Scientist: The target is a bacterial RNA-binding S4 domain protein, and the binder is an antibody Fv.

Target sequence: MTTESQTLTLLPGEEFIELYKVLKVQSMTSGGGEAKMVISEGLVTVDGEVETRKRKKVIAGQVVSYNGESVTIVAE

Starting design: VH: QVQLVQSGAEVKKPGASVKVSCKASGYTFTNSFLHWVRQAPGQGLEWMGYINLLRDVVKYNEKFRGKATMTSDTSASTAYMELSSLRSDDTAVYYCARASLFSDYIDYWGQGTTVTVSS VL: DIVMTQSPSTLSASVGDRVTITCKASQDVDDELAWYQQKPGKAPKLLISDATSLQSGVPSRFSGSGSGTEFTLTISSLQPDDFATYFCQQHENSPWTFGQGTKLEIK

Here is the predicted structure of the unmutated complex.
Amino acid sequence: MTTESQTLTLLPGEEFIELYKVLKVQSMTSGGGEAKMVISEGLVTVDGEVETRKRKKVIAGQVVSYNGESVTIVAE
Amino acid sequence: QVQLVQSGAEVKKPGASVKVSCKASGYTFTNSFLHWVRQAPGQGLEWMGYINLLRDVVKYNEKFRGKATMTSDTSASTAYMELSSLRSDDTAVYYCARASLFSDYIDYWGQGTTVTVSS
Amino acid sequence: DIVMTQSPSTLSASVGDRVTITCKASQDVDDELAWYQQKPGKAPKLLISDATSLQSGVPSRFSGSGSGTEFTLTISSLQPDDFATYFCQQHENSPWTFGQGTKLEIK
């Protein structure tokens, strides 16, 4: 199965982004509340592992996947 | 500095359509959200929807589905909102507004475009 | 839709007063709450993001507090420039919704 891969560049000086914000910024959900819900329901993976912590700190090199879409976090 | 400059005021008859433009400058257009918010005379603010310019995805407030169409031209750093089948209660000031990357709150607003619908 | 209810609707106060405006959400919005100032004929201006974070260039007399369903905007010492209407806005759930506004009248 091939998933379309996108990248998301961290802000200058930031070492991480919270998981639910990845979904918000990428519009993988309609907003933050939906992002938090789908994470808590176990529908989101980080590096292929289910993650249920909505504020999980995602760092450069990690891959967030939801609903057939993937996003790689990259350093500035 | 961040600027959003909207097209000028419009006077329309019921049943017509109008397309409002919003030209952005002072930041990377595609690393942002572009929102549309309306304000009827003497009333509060009402969110209409946004374009996620990073992903080229539009999210509408359900109330405006079918009424508003939001598009963009990234080569011109310009967003558009078209309102169809205008009625007198569509009379309002329409704002475009930016949310920065990694934030989903609005931090900069256009000057507003007054749309007046009268017979 | 999450209903945002502001109180009071109109507030009259004198220069130097401490004023408090409240905003209640019909559902939990975490800290996803912003405050805006709007002067007549002008677009809104962001004051506070994420319930408590003061925007760059906003005077320190403005502060925000609260989380969940109850939020407060405080102006510690009212200045003439603070005459305006103030709106809260939740950005937790679509559709994003604004409070009806609080008109702050100086005098």
């Amino acid at each position: 199965m091939t998933t379309e891969s996108q990248t998301l560049t961290l802000l200058p000086g930031e070492e991480f982004i919270e998981l639910y914000k990845v979904l918000k910024v990428q519009s993988m959900t309609s907003g933050g509340g939906e992002a938090k819900m789908v994470i808590s329901e176990g529908l989101v993976t980080v590096d292929g592992e289910v993650e249920t912590r909505k504020r999980k700190k995602v760092i450069a090199g990690q891959v967030v996947s939801y609903n057939g879409e993937s996003v790689t976090i990259v350093a500035e | 500095q961040v600027q959003l400059v909207q097209s000028g005021a419009e006077v329309k008859k019921p049943g017509a359509s109008v397309k409002v433009s919003c030209k952005a400058s002072g930041y990377t257009f595609t690393n942002s959200f572009l929102h549309w918010v309306r304000q009827a005379p003497g009333q509060g603010l009402e969110w209409m929807g946004y374009i996620n310019l990073l992903r080229d995805v539009v999210k509408y407030n359900e109330k405006f589905r079918g009424k508003a169409t939001m598009t963009s031209d990234t080569s011109a750093s310009t967003a558009y909102m078209e309102l169809s089948s205008l009625r007198s209660d569509d009379t309002a000031v329409y704002y475009c507004a930016r949310a920065s990357l990694f934030s989903d709150y609005i931090d900069y607003w256009g000057q507003g475009t007054t749309v007046t619908v009268s017979s | 839709d999450i209903v945002m209810t502001q109180s009071p609707s109109t507030l009259s106060a004198s220069v130097g007063d401490r004023v408090t405006i409240t905003c209640k959400a019909s559902q939990d919005v975490d800290d996803e709450l912003a405050w805006y100032q709007q002067k007549p004929g002008k677009a809104p201006k962001l004051l506070i993001s994420d319930a408590t974070s003061l925007q760059s260039g906003v005077p320190s007399r403005f502060s925000g507090s609260g989380s969940g369903t109850e939020f407060t905007l405080t102006i510690s010492s009212l200045q003439p420039d603070d005459f305006a209407t103030y709106f809260c806005q939740q950005h937790e759930n679509s559709p994003w919704t604004f409070g009806q506004g609080t008109k702050l009248e100086i005098k």

How does the antibody sit on the target?

Colleague: Every structure and binding change here comes from computational prediction, not measurement. H: and L: mark the heavy and light chains, target residues have no prefix, and numbering is sequential along each chain.

In CDR-H3, H:F102 lies on a largely hydrophobic patch formed by L8, T9, L10, L11, I17 and V25, while H:D104 makes a salt bridge with K24. H:F33 and H:L101 rest against V25, and CDR-H2 hydrogen-bonds along V25, Q26 and S27. The light chain faces a basic surface, where L:D30, L:E32 and L:E92 engage K24, K36 and R55 between them. Each mutant is compared with its parent, the best design so far.

Scientist: Does the H:F102N/H:D104K mutant retain less affinity than the starting design?

Colleague: Yes, it is predicted to retain far less. No reliable pose emerges, so I can only reason from the old contacts. Asparagine is a small, polar substitute for a ring on a hydrophobic patch, and lysine puts a positive charge where aspartate pairs with K24. Either could be responsible.

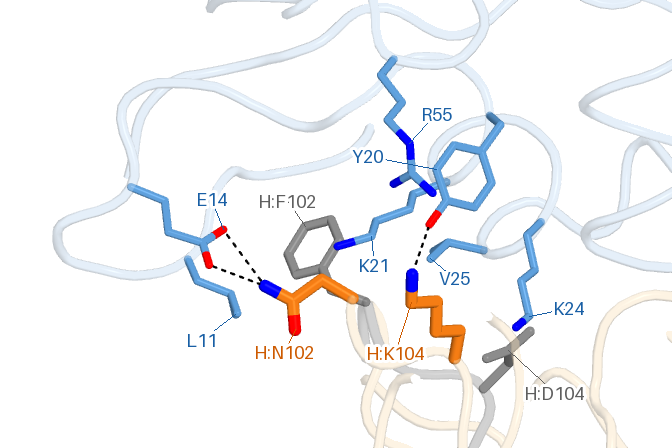
H:F102N/H:D104K near L11, Y20, K21, K24 and V25, with old side chains gray, new ones orange and target residues blue. These views use one predicted model apiece and draw its polar contacts as dashes; the text follows the consensus of the predictions, so the two can differ.

Scientist: What does H:R55K do to the strength of the complex?

Colleague: It strengthens the modelled complex, and this mutant becomes the parent. In CDR-H2, arginine contacts Q6 and Q26 and forms a salt bridge with E69. Lysine gives up that bridge but hydrogen-bonds to both glutamines, so it may fit between them better. Elsewhere, H:N31 reaches L11 and L:D31 pairs with R55, though some packing on L8, V25 and S27 is lost.

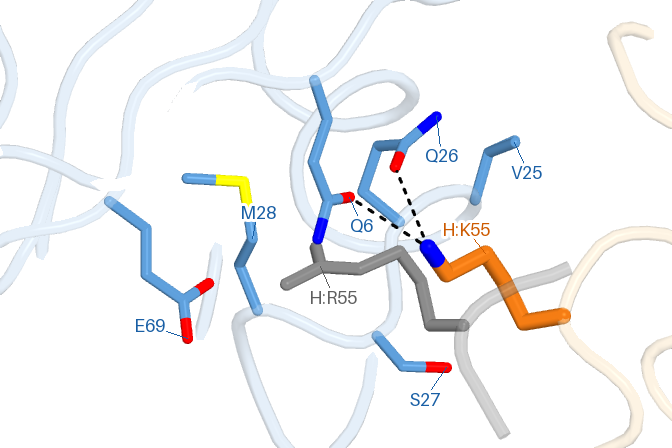
H:R55K with target residues Q6, Q26 and E69.

Scientist: Is H:A99E/L:S94I likely to strengthen binding?

Colleague: Yes, the predicted gain is large, and both mutations carry forward. Neither original residue keeps steady contact with the target. H:E99 in CDR-H3 now forms a salt bridge with K24, while L:I94 in CDR-L3 only grazes S30 and G31. H:F33 also settles against K24 and V25. The added charge pair is a plausible cause, but no mutant separates the two changes.

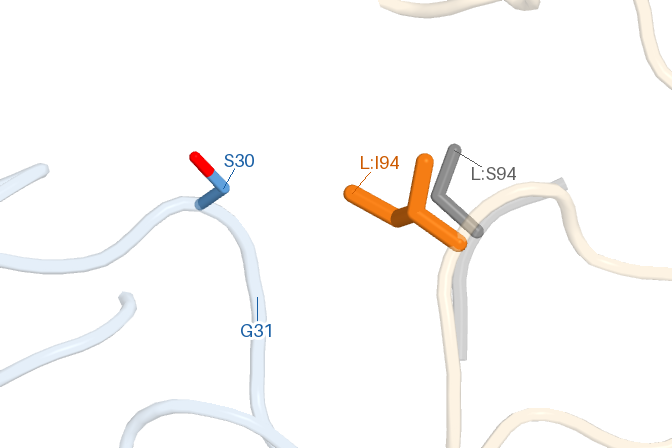
L:S94I beside target residues S30 and G31.

Scientist: I need a binder at least as good as the parent. Does H:F33L clear that bar?

Colleague: No, its predicted binding falls short. The CDR-H1 phenylalanine lies against K24 and V25, whereas leucine holds no steady contact, and H:V57 also leaves S27. Leucine probably lacks the reach and broad face of the ring.

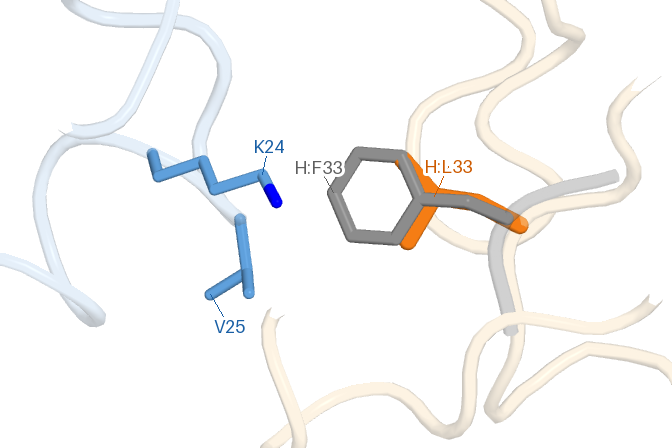
H:F33L with target residues K24 and V25.

Scientist: Is H:L101H predicted to improve on the parent?

Colleague: No, it is a step backward. This CDR-H3 leucine touches both L11 and V25, and histidine keeps only V25. A more polar ring seems a poorer match for those aliphatic side chains.

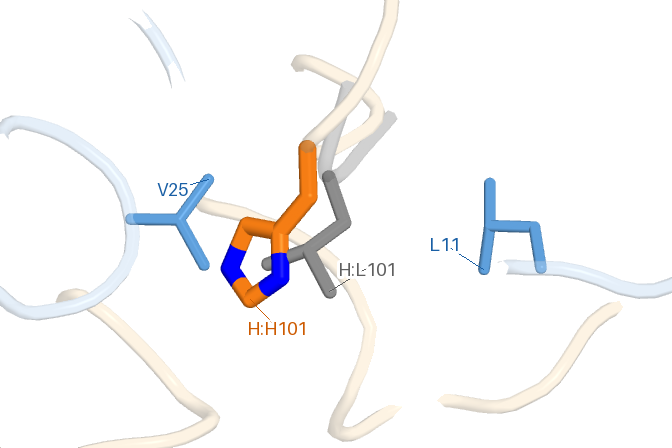
H:L101H with target residues L11 and V25.

Scientist: Does H:F102R leave less affinity than the parent has?

Colleague: Yes, the computed affinity is lower. Arginine keeps L11, I17 and the backbone hydrogen bond to K21, and adds a salt bridge with E14. However, it loses L10, while H:N31 and H:L101 come away from L11. The new charge pair apparently cannot repay the lost packing.

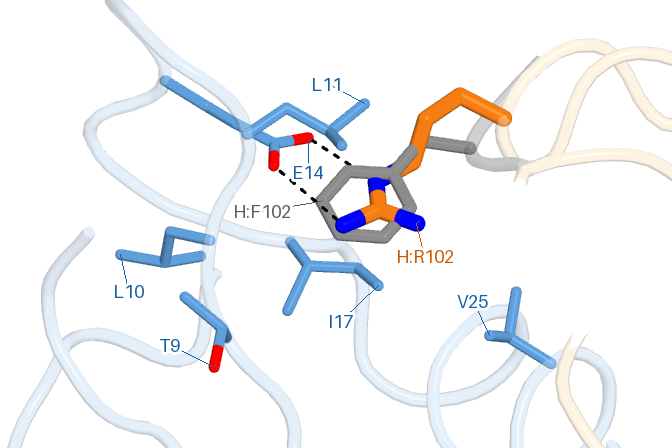
H:F102R among target residues L10, L11, E14 and I17.

Scientist: How does H:L54D/L:N93P affect the strength of the complex?

Colleague: It is predicted to weaken it greatly. The contacts explain little, since both positions only skim the target before and after: H:54 near V25 and Q26, and L:93 near G33. Aspartate may be costly to desolvate there, or proline may strain CDR-L3, but their effects cannot be separated.

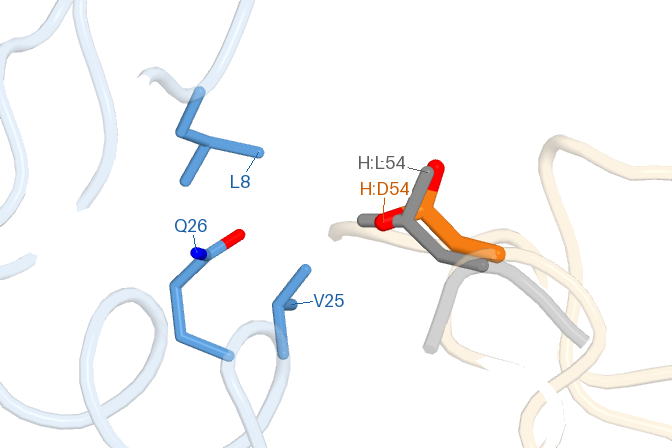
H:L54D near target residues L8, V25 and Q26.

Scientist: Is L:E32F likely to tighten binding?

Colleague: Yes, tighter binding is expected, and the mutation joins the parent. Before the change, this CDR-L1 glutamate hydrogen-bonds to Y20 and pairs with K36 and R55. Phenylalanine instead packs against Y20, K36, K54 and R55. Lysine and arginine have long hydrocarbon stems, which may be why a ring suits this basic spot better than an acid.

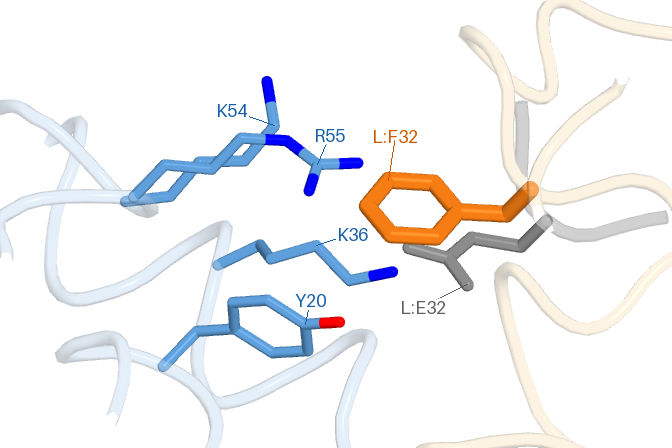
L:E32F among target residues Y20, K36, K54 and R55.

Scientist: Does H:D104T at least match this parent?

Colleague: No, it falls far short in the prediction. Aspartate hydrogen-bonds to Y20 and forms a salt bridge with K24. Threonine rests against Y20 and K21 but makes neither polar interaction, suggesting that packing cannot replace the carboxylate.

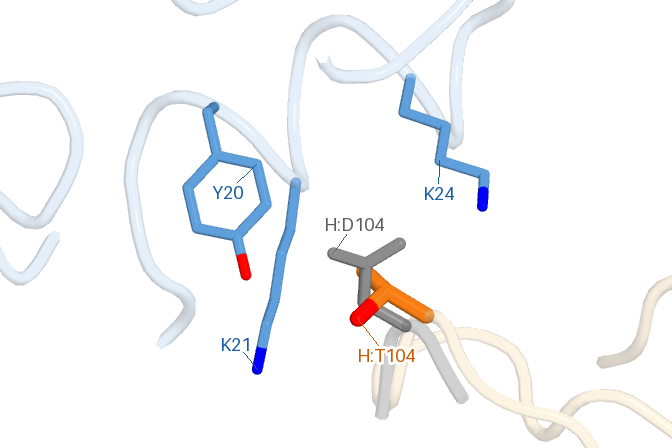
H:D104T with target residues Y20, K21 and K24.

Scientist: Is H:D104G a predicted improvement?

Colleague: No, it is a large step backward. Glycine makes only glancing contact with Y20, K21 and K24, and it may also loosen the loop. Threonine and glycine both remove the acid, which points to its bonds with Y20 and K24 as what matters.

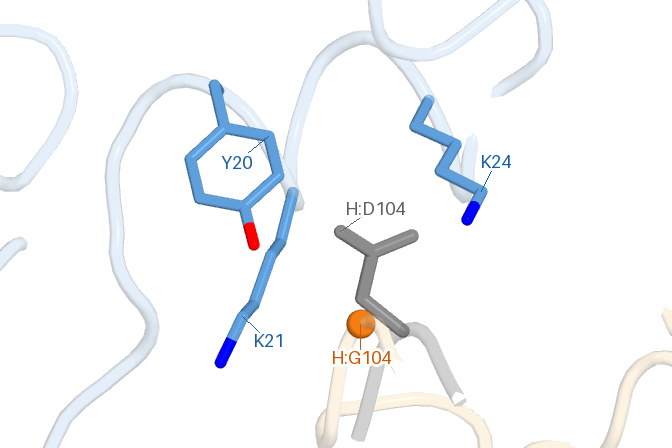
H:D104G with target residues Y20, K21 and K24.

Scientist: Does H:F102Y/L:F32W retain less affinity than the parent?

Colleague: Yes, far less, as modelled. Tyrosine hydrogen-bonds to the backbone of T9 and L11 but no longer packs against L8 and L10. Tryptophan adds a hydrogen bond to Y20 but loses K54, and the salt bridges from L:D30 to K54 and L:E92 to K36 disappear. Either larger side chain might disturb the fit, despite the added hydrogen bonds.

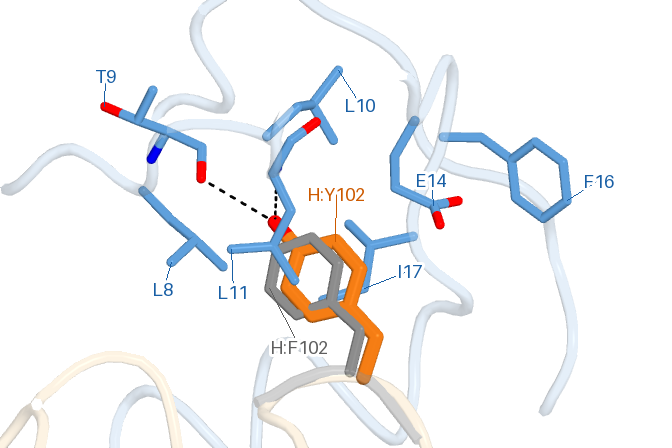
H:F102Y with target residues L8, T9, L10, L11 and I17.

Scientist: What does H:S103E do to the complex?

Colleague: It weakens the predicted binding. This CDR-H3 serine just brushes K21, while glutamate lands close to E14. Repulsion between the acids is the likely cost.

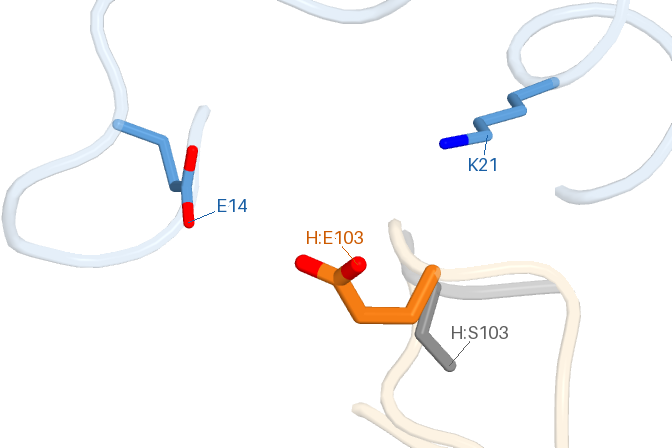
H:S103E near target residues E14 and K21.

Scientist: Is H:F102L likely to strengthen binding?

Colleague: No, binding is expected to be much weaker. Leucine keeps L11 and I17 and touches E14, but loses L8 and L10. Hydrophobicity alone seems insufficient. Arginine, tyrosine and leucine all lose the packing on L10, so phenylalanine's particular shape probably matters.

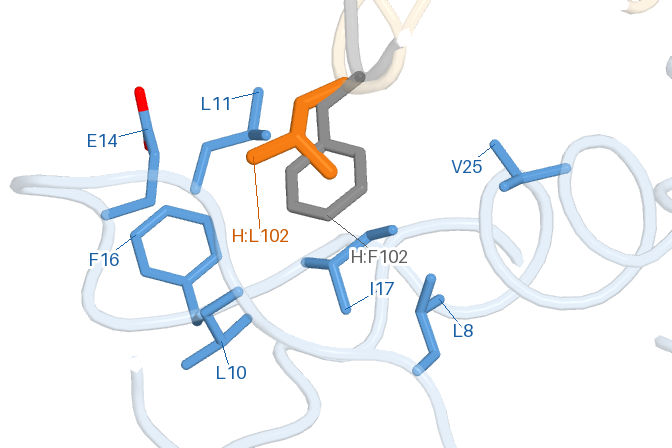
H:F102L among target residues L8, L10, L11, E14 and I17.

Scientist: With L:E32F now in the parent, does H:F33L give a binder at least as good?

Colleague: No, here it is predicted to fall far short. Leucine loses V25 and scarcely reaches K24. H:L101 also leaves L11 and H:F102 leaves L8, so the H:F33 ring may help support CDR-H3 packing.

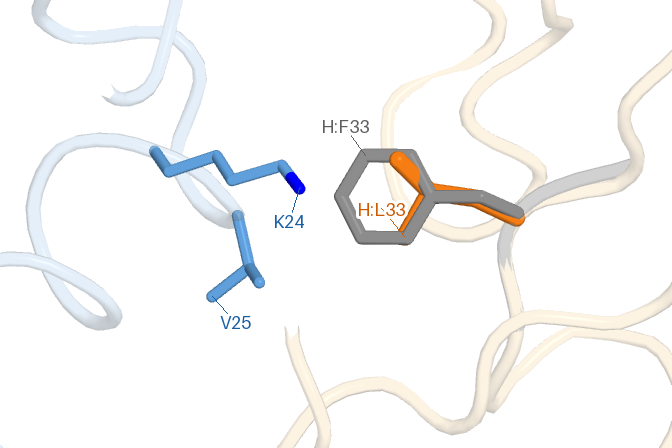
H:F33L beside target residues K24 and V25.

Scientist: Is L:D30F predicted to be better than the parent?

Colleague: No, it is worse. This CDR-L1 aspartate forms a salt bridge with K54, which phenylalanine hardly touches. Unlike at L:32, the ring seems to find no packing to make up for the lost charge pair.

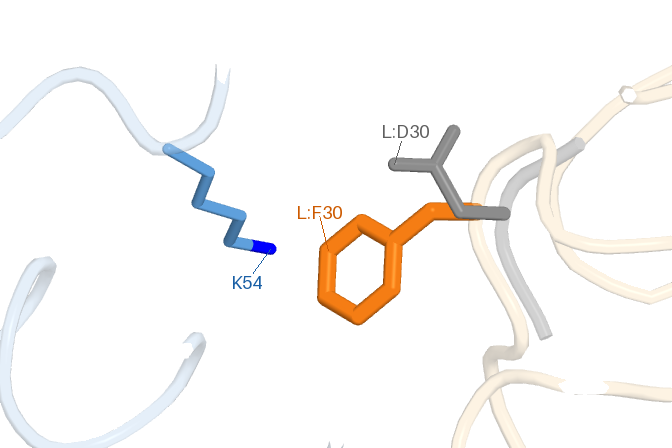
L:D30F beside target residue K54.

Scientist: Does H:S100Y/L:D30N lose affinity relative to the parent?

Colleague: No, predicted affinity is about the same, and the parent stays. In CDR-H3, serine only grazes L11, whereas tyrosine lies against L11 and E14 and hydrogen-bonds to E14. Meanwhile, L:N30 lacks the aspartate's salt bridge with K54. A gain and a loss may cancel, or both may be small.

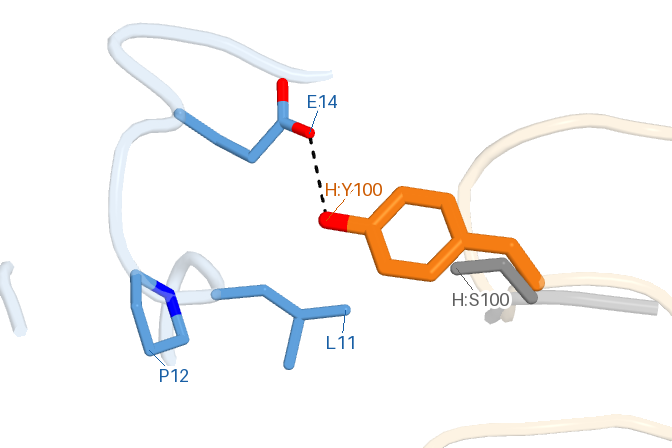
H:S100Y with target residues L11, P12 and E14.

Scientist: What does H:F33E do to the strength of the complex?

Colleague: It greatly weakens the modelled complex. Glutamate trades the ring's packing on K24 and V25 for a salt bridge with K24 and contact with S30 and G31. The antibody shifts, and H:N52 loses its hydrogen bonds to V25 and S27. Together with the leucine mutants, this suggests that the ring helps seat the heavy chain.

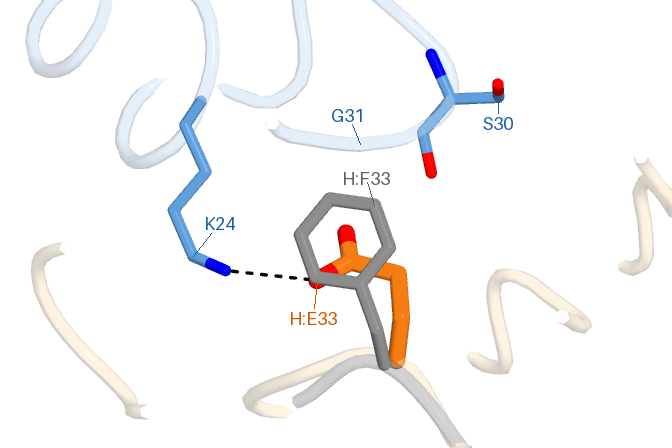
H:F33E near target residues K24, S30 and G31, with the old binder laid onto the new pose.

Scientist: Which design comes out best overall?

Colleague: The one carrying H:R55K/H:A99E/L:E32F/L:S94I. It is predicted to bind far better than the start, and its interface is modelled with confidence.

Final design: VH: QVQLVQSGAEVKKPGASVKVSCKASGYTFTNSFLHWVRQAPGQGLEWMGYINLLKDVVKYNEKFRGKATMTSDTSASTAYMELSSLRSDDTAVYYCARESLFSDYIDYWGQGTTVTVSS VL: DIVMTQSPSTLSASVGDRVTITCKASQDVDDFLAWYQQKPGKAPKLLISDATSLQSGVPSRFSGSGSGTEFTLTISSLQPDDFATYFCQQHENIPWTFGQGTKLEIK

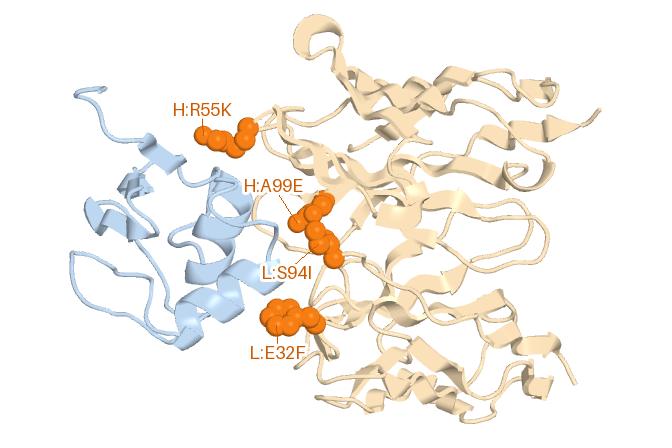
The whole final complex, with the target pale blue, the binder pale orange and side chains that differ from the start as orange spheres.

Scientist: So what does this target want from a binder?

Colleague: The predictions favor well-fitted phenylalanines at H:102 on L8, L10, L11 and I17, at H:33 on K24 and V25, and at L:32 against Y20 and its basic neighbors. Leucine at H:101 extends the hydrophobic contact across L11 and V25.

They also favor acids around K24. The case is clearest for aspartate at H:104, while glutamate at H:99 is supported only in combination with L:I94. Elsewhere, lysine at H:55 suits Q6 and Q26, and aspartate at L:30 suits K54.

They disfavor replacing the heavy-chain rings, even with leucine or a residue that gains a salt bridge. The same goes for removing the H:104 carboxylate, putting histidine at H:101, or placing an acid at H:103 near E14. In these models, a new polar contact tends not to pay when it costs the hydrophobic packing.